# Mutating a helical minibinder against a TetR-family regulator

A tryptophan on one of the target's helices lay against the binder's first helix, amid a spread of leucines, phenylalanines and alanines bordered by charged side chains. The target was a TetR-family transcriptional regulator, and the binder a 69-residue, three-helix miniprotein.

Target sequence: MSRETLLADAVEHFARHGIGDASLRSIATAIGTSHRMLIYHFGSRDGLLAEVVRTVEQQQRDLLAQLDAEDLSVEQQAEQFWRRVTEASLVYGPLFFELSAHAMQGLPHTEALKADLITVWLPPLTDLCVKAGVPPDQAPAYARLGLAAARGLLFDLLLTDDRPAVDEASALLNRLFTLPSPS

Starting binder: GIDFFEIMFYFKMVMEIKAAEDDDDDDDDEEIERQRRVLLNIIEHYLKNGDLTEAQRRMLEFLADVLRS

Modelled complex:
């Protein structure tokens, strides 16, 4: 079984069941391989989990490759992209939040993810906010708020499954970011 | 219309593609260019045909410019 196939199987398994305290041996059983095969390809439990982290980070870019491979017009690509991003966020969101919690605890497989969760996004997101019309002296706070709100609304949706309420909150958030200066 | 969540995902993907372009791992160059082209086409589709507020237009234009650079 290829490294790529084993990784995809692990990610899918963790998306459904979480990582928890699972040993490398129990993970191997769950995805239909051997402990020896996982060691061969990933080196350790931490090595496997670090690759899972990278895969979760790349989810939306994988959708672009899927869209390019299909016989779709640009209009169809635009329509399908958002639908598939939303679906992927529901499937992989729980794993994203579990890995985020591991990063908060300082677990070694998430060392790179800790910087990548917040701090790396803030400068370019601040620039985006300024372009949207936010005063430059307020833009860093808007960027931080926007990132937190986007993740918080996904968290809410995953726990409540109340899409109408989350959509209403999203619409309110959208209006806040399109207004000049704070209200 | 397009909302804040859609723009946040476009932002995320633009930044990831630009970071990947700066990594000189030659094995992925063709795939990264494919991803850039598809995403740019989608953003340009909304810029030409979308019902955008002025702020949304400015944000998408910024993201398209980043992909072109």
């Amino acid at each position: 079984m290829s490294r790529e196939t084993l990784l995809a199987d692990a990610v899918e398994h963790f998306a459904r069941h979480g990582i928890g305290d699972a040993s490398l041996r129990s993970i191997a059983t769950a995805i239909g391989t051997s402990h020896r095969m996982l060691i061969y390809h990933f080196g350790s439990r931490d090595g496997l989990l670090a690759e899972v982290v990278r895969t979760v980070e790349q989810q939306q870019r994988d959708l672009l490759a899927q869209l390019d491979a299909e016989d779709l017009s640009v209009e169809q690509q635009a329509e399908q992209f958002w639908r598939r991003v939303t679906e992927a966020s529901l499937v992989y969101g729980p794993l994203f939040f579990e890995l985020s919690a591991h990063a908060m605890q300082g677990l070694p497989h998430t060392e790179a993810l800790k910087a990548d969760l917040i701090t790396v996004w803030l400068p370019p997101l601040t620039d985006l906010c300024v372009k949207a019309g936010v005063p430059p002296d307020q833009a860093p706070a808007y960027a931080r708020l926007g990132l937190a709100a986007a993740r918080g609304l996904l968290f809410d949706l995953l726990l409540t499954d109340d899409r109408p309420a989350v959509d209403e909150a999203s619409a309110l958030l959208n209006r806040l970011f399109t207004l000049p200066s704070p209200s | 219309g397009i909302d804040f969540f859609e723009i946040m995902f476009y932002f995320k993907m633009v930044m990831e593609i630009k970071a990947a372009e700066d990594d000189d791992d030659d094995d992925d160059d063709e795939e990264i260019e494919r991803q850039r082209r598809v995403l740019l086409n989608i953003i340009e589709h909304y810029l030409k045909n979308g019902d955008l507020t002025e702020a949304q237009r400015r944000m998408l234009e910024f993201l398209a410019d980043v992909l072109r650079s």

All structures and binding outcomes here are computed predictions, with no affinity measurements behind them. Each candidate was made from the running best and compared with it.

## Met15Trp and Leu63Ile

Binder Met15 rested on target Trp121 and Pro124, while Leu63, in the third helix, touched target Leu128. Predicted affinity hardly moved, so the starting design remained the running best. Both replacements kept the same partners, suggesting some latitude in hydrophobic shape.

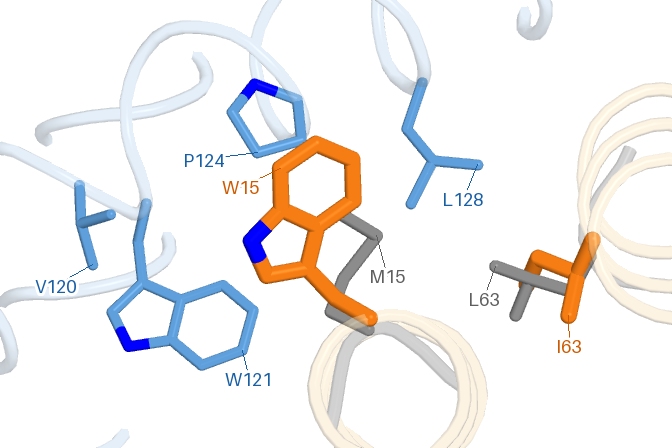
Met15Trp and Leu63Ile near target Trp121, Pro124 and Leu128, with old side chains gray, new ones orange and target residues blue. Each close-up shows one of several predicted models, with close polar atoms joined by dashes; only those that persist from model to model count as bonds in the text.

## Met13Gln and His45Ser

Binder Met13 lay among target Gln60, Arg61, Leu64 and Phe81; His45, in the second helix, met target Val74 and Glu75. The pair was predicted to weaken binding severely, and no reliable binding geometry emerged. Making one side chain polar and shortening the other may have removed too much packing.

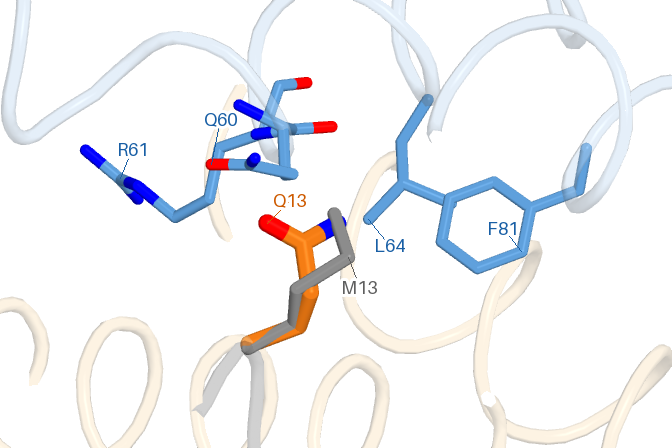
Met13Gln, overlaid on the earlier pose, with target Gln60, Arg61, Leu64 and Phe81.

## Asn41Arg and Phe62Tyr

Binder Asn41 touched target Val74, and Phe62 lay against target Leu128 and Lys131. Predicted affinity rose, and this candidate became the running best. Arg41 kept the Val74 contact while adding a salt bridge to target Asp68 and a hydrogen bond to target Gln77. Tyr62 retained the phenylalanine's partners. Arginine's reach and charge offer the likelier explanation, though neither mutation was tested alone.

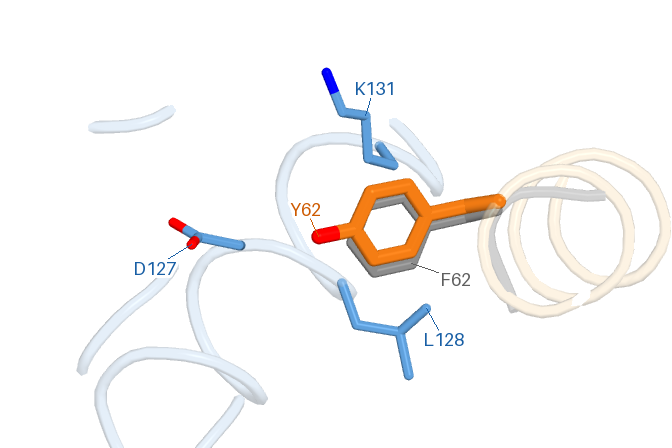
Phe62Tyr beside target Asp127, Leu128 and Lys131.

## Ile42Arg and Tyr62Phe

Binder Ile42 nestled against target Gln77, Ala78 and Phe81, and Tyr62 against target Leu128 and Lys131. Predicted affinity collapsed, leaving the binder's placement uncertain. Since the starting design had accommodated Phe62, suspicion fell on Arg42, a long, charged residue in a largely nonpolar spot.

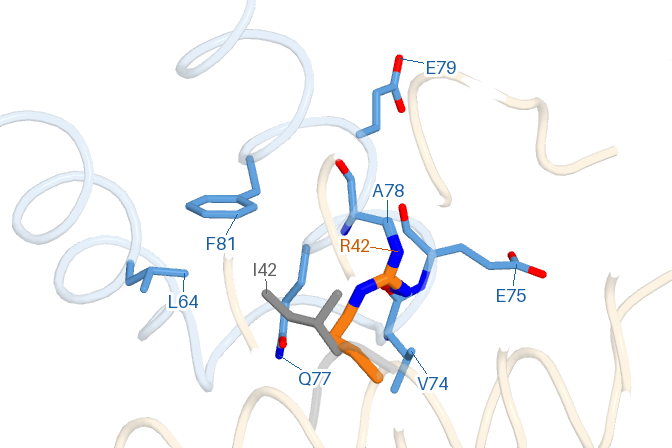
Ile42Arg among target Leu64, Val74, Gln77, Ala78 and Phe81.

## Met13Gln and Gln35Ile

Binder Met13 covered the patch around target Leu64 and Phe81, while Gln35 touched Leu64 and hydrogen-bonded to target Arg61. These mutations were predicted to weaken binding greatly. Gln13 hydrogen-bonded to target Gln60 but gave up the methionine's packing; Ile35 reached target Ala65 but lost the bond to Arg61. With Gln13 now in a second poor candidate, that position seemed to need a nonpolar chain.

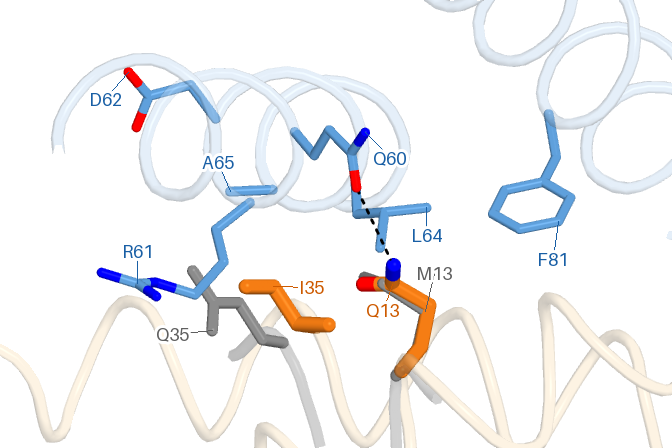
Met13Gln and Gln35Ile near target Gln60, Arg61, Leu64, Ala65 and Phe81.

## Phe4Ser and Glu16Gly

Binder Phe4 sat against target Gly146, Leu173, Asn174 and Phe177. Glu16 touched target Trp121 and, in the running best, formed a salt bridge with target Arg61. Predicted affinity fell. Ser4 hydrogen-bonded to Asn174 through both backbone and side chain but lacked the ring's packing, and Gly16 only grazed Arg61. Lost hydrophobic surface probably mattered, and glycine may also have loosened the helix.

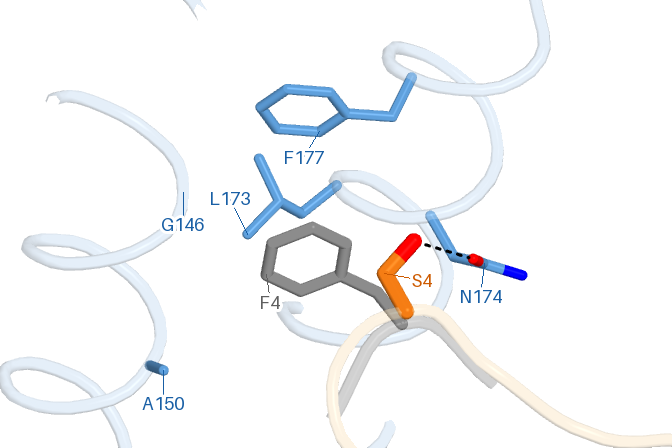
Phe4Ser beside target Gly146, Leu173, Asn174 and Phe177.

## Glu16Arg and Arg41Leu

Binder Glu16 paired with target Arg61, and Arg41 with target Asp68 and Gln77. A steep fall in predicted affinity followed, and the complex could not be modelled with confidence. Arg16 would put a positive charge near Arg61, while leucine could supply none of Arg41's polar interactions; either might have contributed.

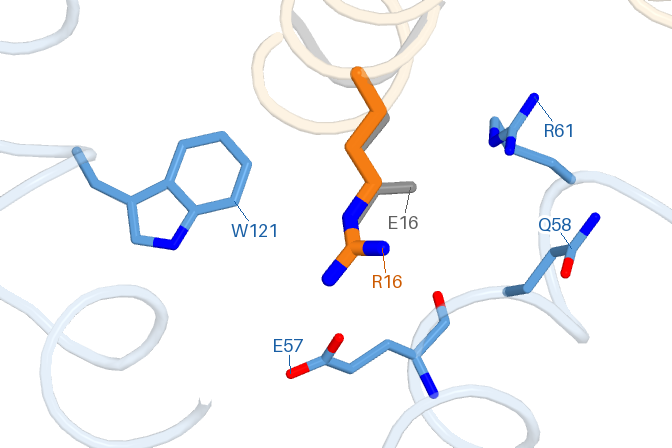
Glu16Arg, superimposed on the earlier pose, near target Glu57, Arg61 and Trp121.

## Lys12Asp and Ala20Met

Binder Lys12 lay along target Trp121 and hydrogen-bonded to target Gln60, whereas Ala20 just brushed target Arg61. The candidate was predicted to bind far more weakly. Asp12 kept only the Trp121 contact, and Met20 gained nothing. A short carboxylate was probably a poor substitute for lysine's long aliphatic stem, especially with target Glu57 nearby.

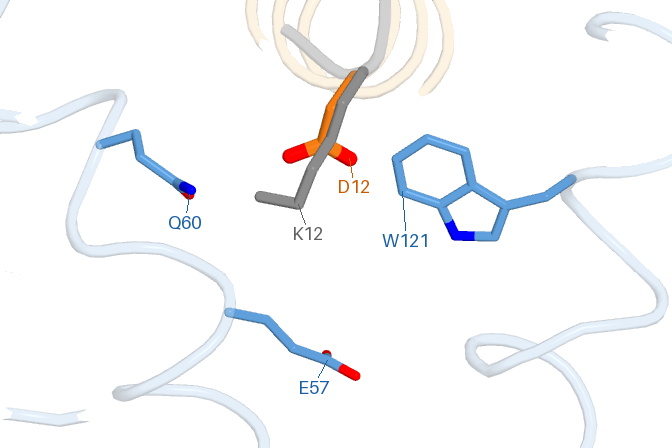
Lys12Asp with target Glu57, Gln60 and Trp121.

## Gln35Phe and Arg41His

Binder Gln35 hydrogen-bonded to target Arg61, while Arg41 engaged target Asp68, Val74 and Gln77. Predicted affinity dropped sharply. His41 retained only Val74. Phe35, like Ile35 before it, reached target Ala65 without the hydrogen bond, and in both candidates binder Leu39 left target Leu64. Extra hydrophobic contact apparently could not replace the polar pairings here.

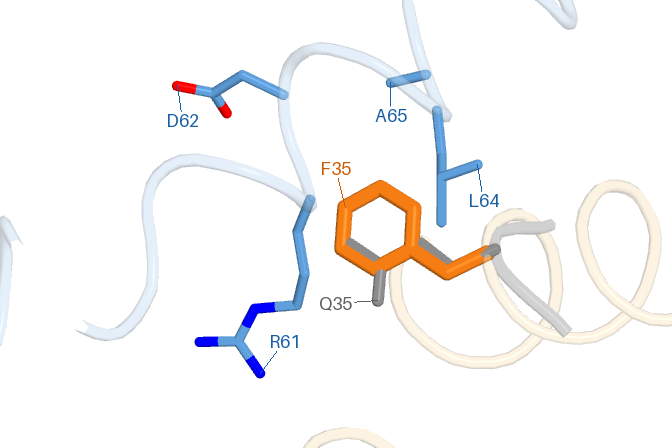
Gln35Phe near target Arg61, Leu64 and Ala65.

## Phe4His and Phe5Arg

Binder Phe4 faced target Leu173 and Phe177, and Phe5 lay among target Trp82, Ala150, Leu153 and Ser170. The mutations were predicted to weaken binding drastically, with no dependable pose. Placing polar and charged groups against this greasy surface would probably cost them their water with little in return.

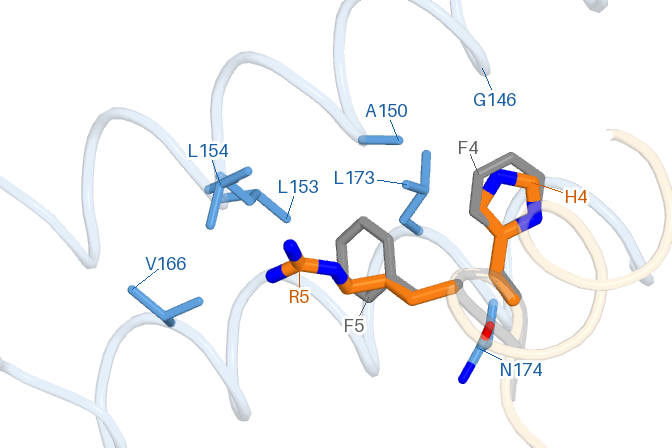
Phe4His and Phe5Arg, overlaid on the earlier pose, near target Ala150, Leu153, Leu173 and Asn174.

## Lys12Asn and His45Ile

Binder Lys12 contacted target Gln60 and Trp121; His45 contacted target Val74 and Glu75. Predicted affinity was much lower. Asn12 held only Trp121, as aspartate had, suggesting that a short polar residue suited this position poorly even without a charge. Ile45 kept the histidine's partners, although neighboring binder Tyr46 lost target Ala78.

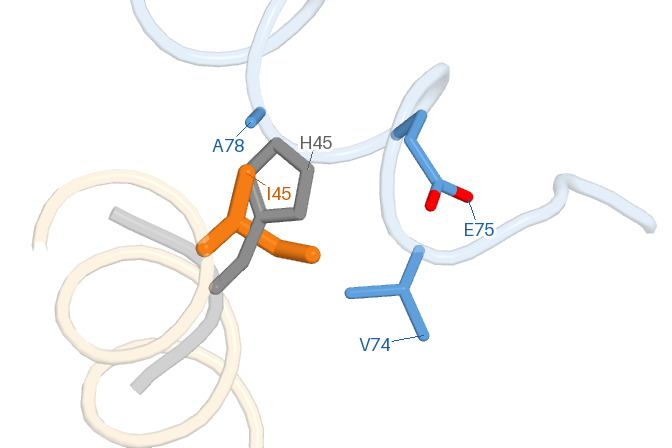
His45Ile beside target Val74, Glu75 and Ala78.

## Phe5Tyr and His45Asn

Binder Phe5 occupied the patch around target Ala150 and Leu153, and His45 leaned on target Val74 and Glu75. Here predicted affinity plunged, and no convincing arrangement of the complex was found. Tyrosine's hydroxyl may have been hard to accommodate in the nonpolar patch, and asparagine, like serine, may have covered too little at position 45.

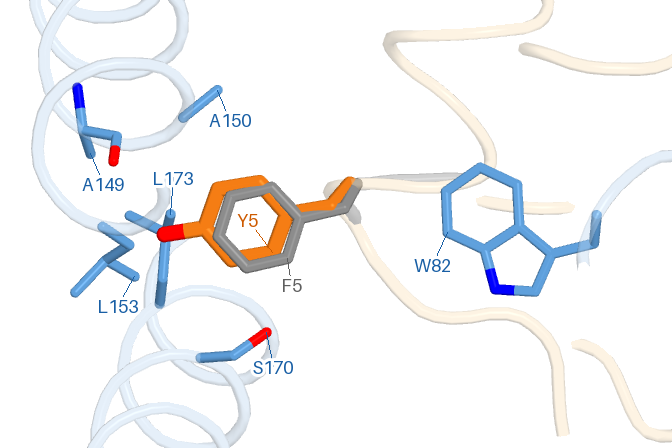
Phe5Tyr, laid onto the earlier pose, among target Trp82, Ala150, Leu153 and Leu173.

## Phe5Leu and His45Tyr

Binder Phe5 touched target Trp82, Ala150, Leu153 and Ser170, while His45 met target Val74 and Glu75. The combination was predicted to strengthen binding and became the running best. Leu5 settled against Ala150 and target Leu173, and Tyr45 added target Ala78 to the histidine's partners. Taken with the earlier candidates, this suggested a nonpolar residue at position 5 and a ring at 45, without separating their contributions.

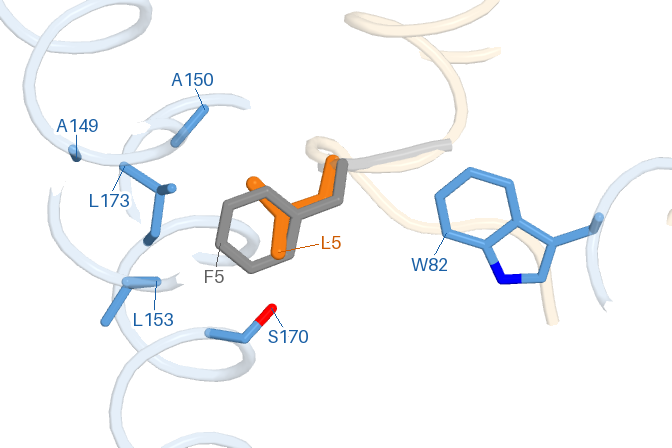
Phe5Leu among target Trp82, Ala150, Leu153 and Leu173.

## Lys12Met and Leu63Thr

Binder Lys12 still engaged target Gln60 and Trp121, and Leu63 touched target Leu128. Predicted affinity rose, making this the running best. Met12 gave up the Gln60 hydrogen bond but extended its packing from Trp121 to target Leu125 and Leu147, while Thr63 only skimmed Leu128. Binder Tyr10 also gained a hydrogen bond to target Trp82. Length and nonpolar surface at position 12 thus seemed more valuable than the lysine's hydrogen bond, consistent with the aspartate and asparagine results.

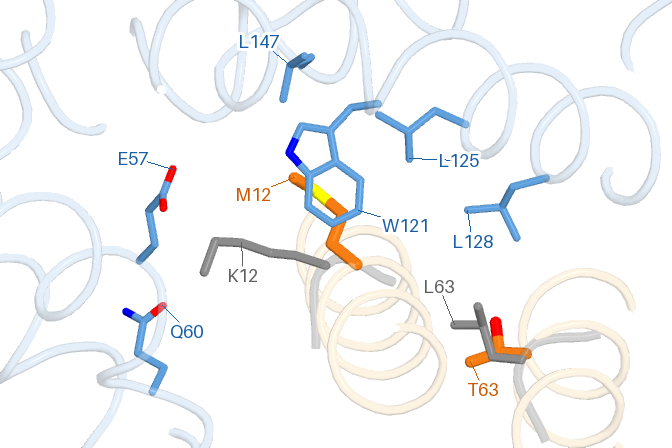
Lys12Met and Leu63Thr near target Gln60, Trp121, Leu125, Leu128 and Leu147.

## Glu21Ala and Ile32Val

Neither binder Glu21, in the first helix, nor Ile32, in the second, made persistent contact with the target. Predicted affinity stayed about level, and the running best stood. The replacements also remained clear of the interface, which probably explained the indifference.

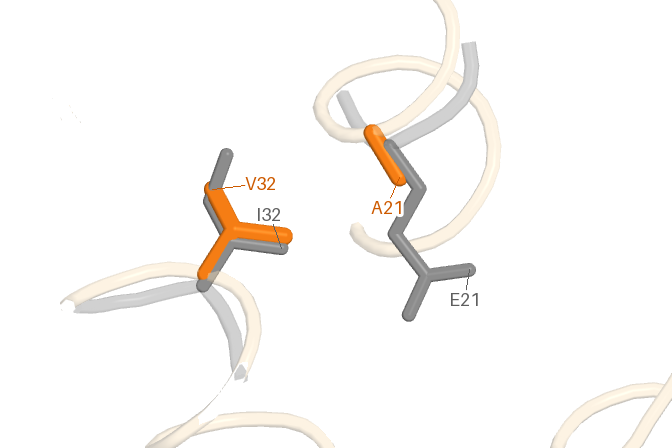
Glu21Ala and Ile32Val, with no target residue close enough to draw.

## Asp29Pro and Arg34Lys

Binder Asp29 had no lasting target contact, while Arg34 touched target Ala65 and formed a salt bridge with target Asp68. The pair left predicted binding essentially unchanged and was not kept. Pro29 stayed off the interface, and Lys34 retained both neighbors without the bridge. Binder Arg41 still paired with Asp68, perhaps making another partner dispensable.

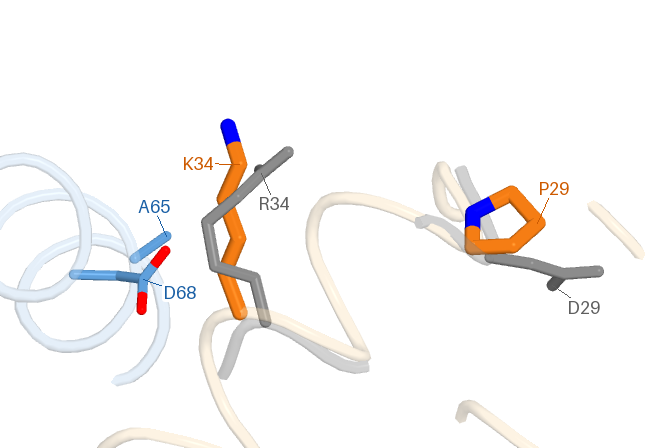
Arg34Lys and Asp29Pro, shown with target Ala65 and Asp68.

## Arg34Lys and Arg58Glu

Binder Arg34 paired with target Asp68, and Arg58, in the third helix, made glancing contact with target Lys131 and Gly133. No appreciable change in affinity was predicted, so neither mutation was carried forward. Glu58 remained peripheral, which probably made the charge reversal tolerable. This time both Lys34 and Arg41 lacked salt bridges to Asp68, cautioning against crediting that interaction alone for the earlier gain.

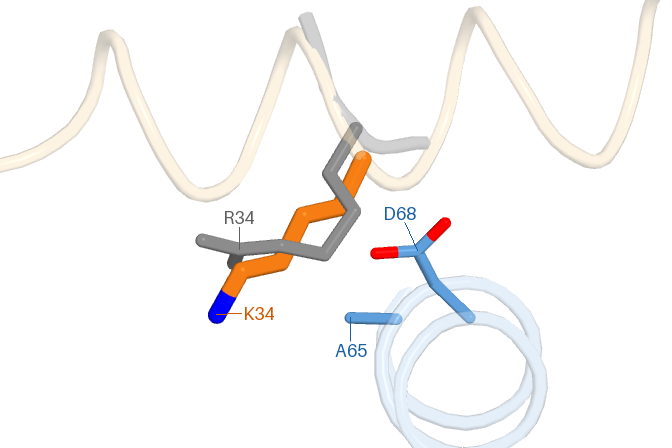
Arg34Lys beside target Ala65 and Asp68.

## Met15Tyr and Leu39Met

Binder Met15 lay on target Trp121 and Pro124, and Leu39 on target Leu64. Predicted affinity held roughly steady, and the running best was retained. Tyr15 kept the same partners, as tryptophan had, and Met39 additionally reached target Phe81. Binder Glu16 lost its salt bridge to target Arg61, so small gains and losses may have cancelled.

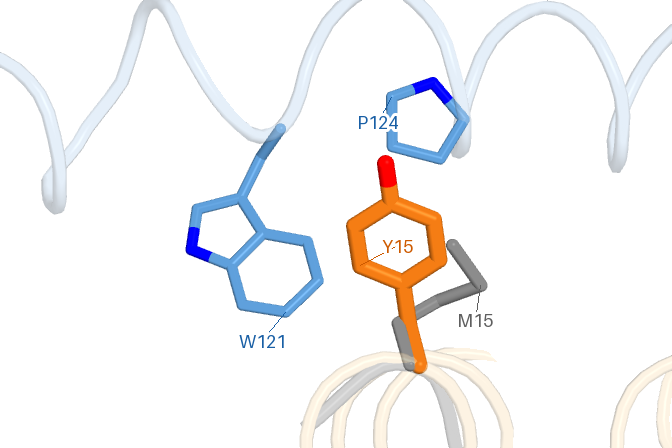
Met15Tyr against target Trp121 and Pro124.

## The overall best and what the target wants

The overall best was the Lys12Met and Leu63Thr candidate, which also carried Asn41Arg, Phe62Tyr, Phe5Leu and His45Tyr. It was predicted to bind far more strongly than the starting design, with a confidently modelled interface.

Final binder: GIDFLEIMFYFMMVMEIKAAEDDDDDDDDEEIERQRRVLLRIIEYYLKNGDLTEAQRRMLEYTADVLRS

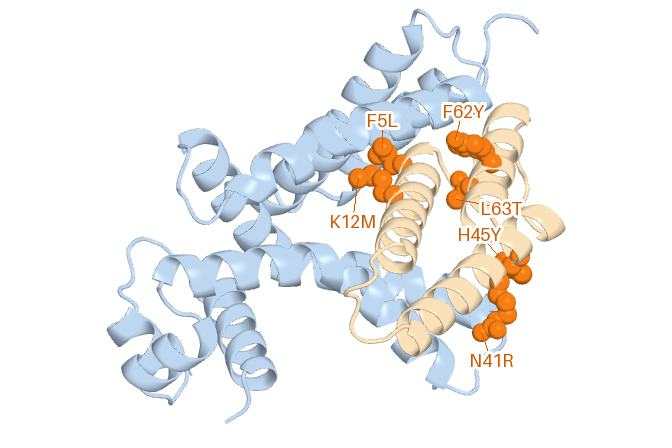
The whole final complex, with the target pale blue, the binder pale orange and side chains differing from the start as orange spheres.

Because mutations came in pairs, preferences at single positions remained inferences. The predictions favored a broad hydrophobic face on the binder's first helix: Phe4 against target Phe177, Leu5 against target Ala150 and Leu173, Met12 reaching target Trp121, Leu125 and Leu147, and Met13 over target Leu64 and Phe81. Binder Met8, Phe9, Tyr10 and Phe11 completed that face but were never varied.

On the second helix, the predictions favored nonpolar Ile42 against target Ala78 and an aromatic ring at position 45 over target Val74 and Glu75. Around the rim they favored binder Glu16 and Gln35 facing target Arg61, and Arg41 near target Asp68, although individual salt bridges could lapse with little effect. Binder Met59 and Tyr62 covered target Leu128, while positions 15, 34, 39, 58 and 63 tolerated the substitutions tried.

The predictions argued against polar or charged groups at binder positions 4, 5, 13 and 42, short polar residues at 12 and 45, glycine or arginine at 16, and trading the long polar side chains at 35 and 41 for hydrophobic or ring-bearing ones.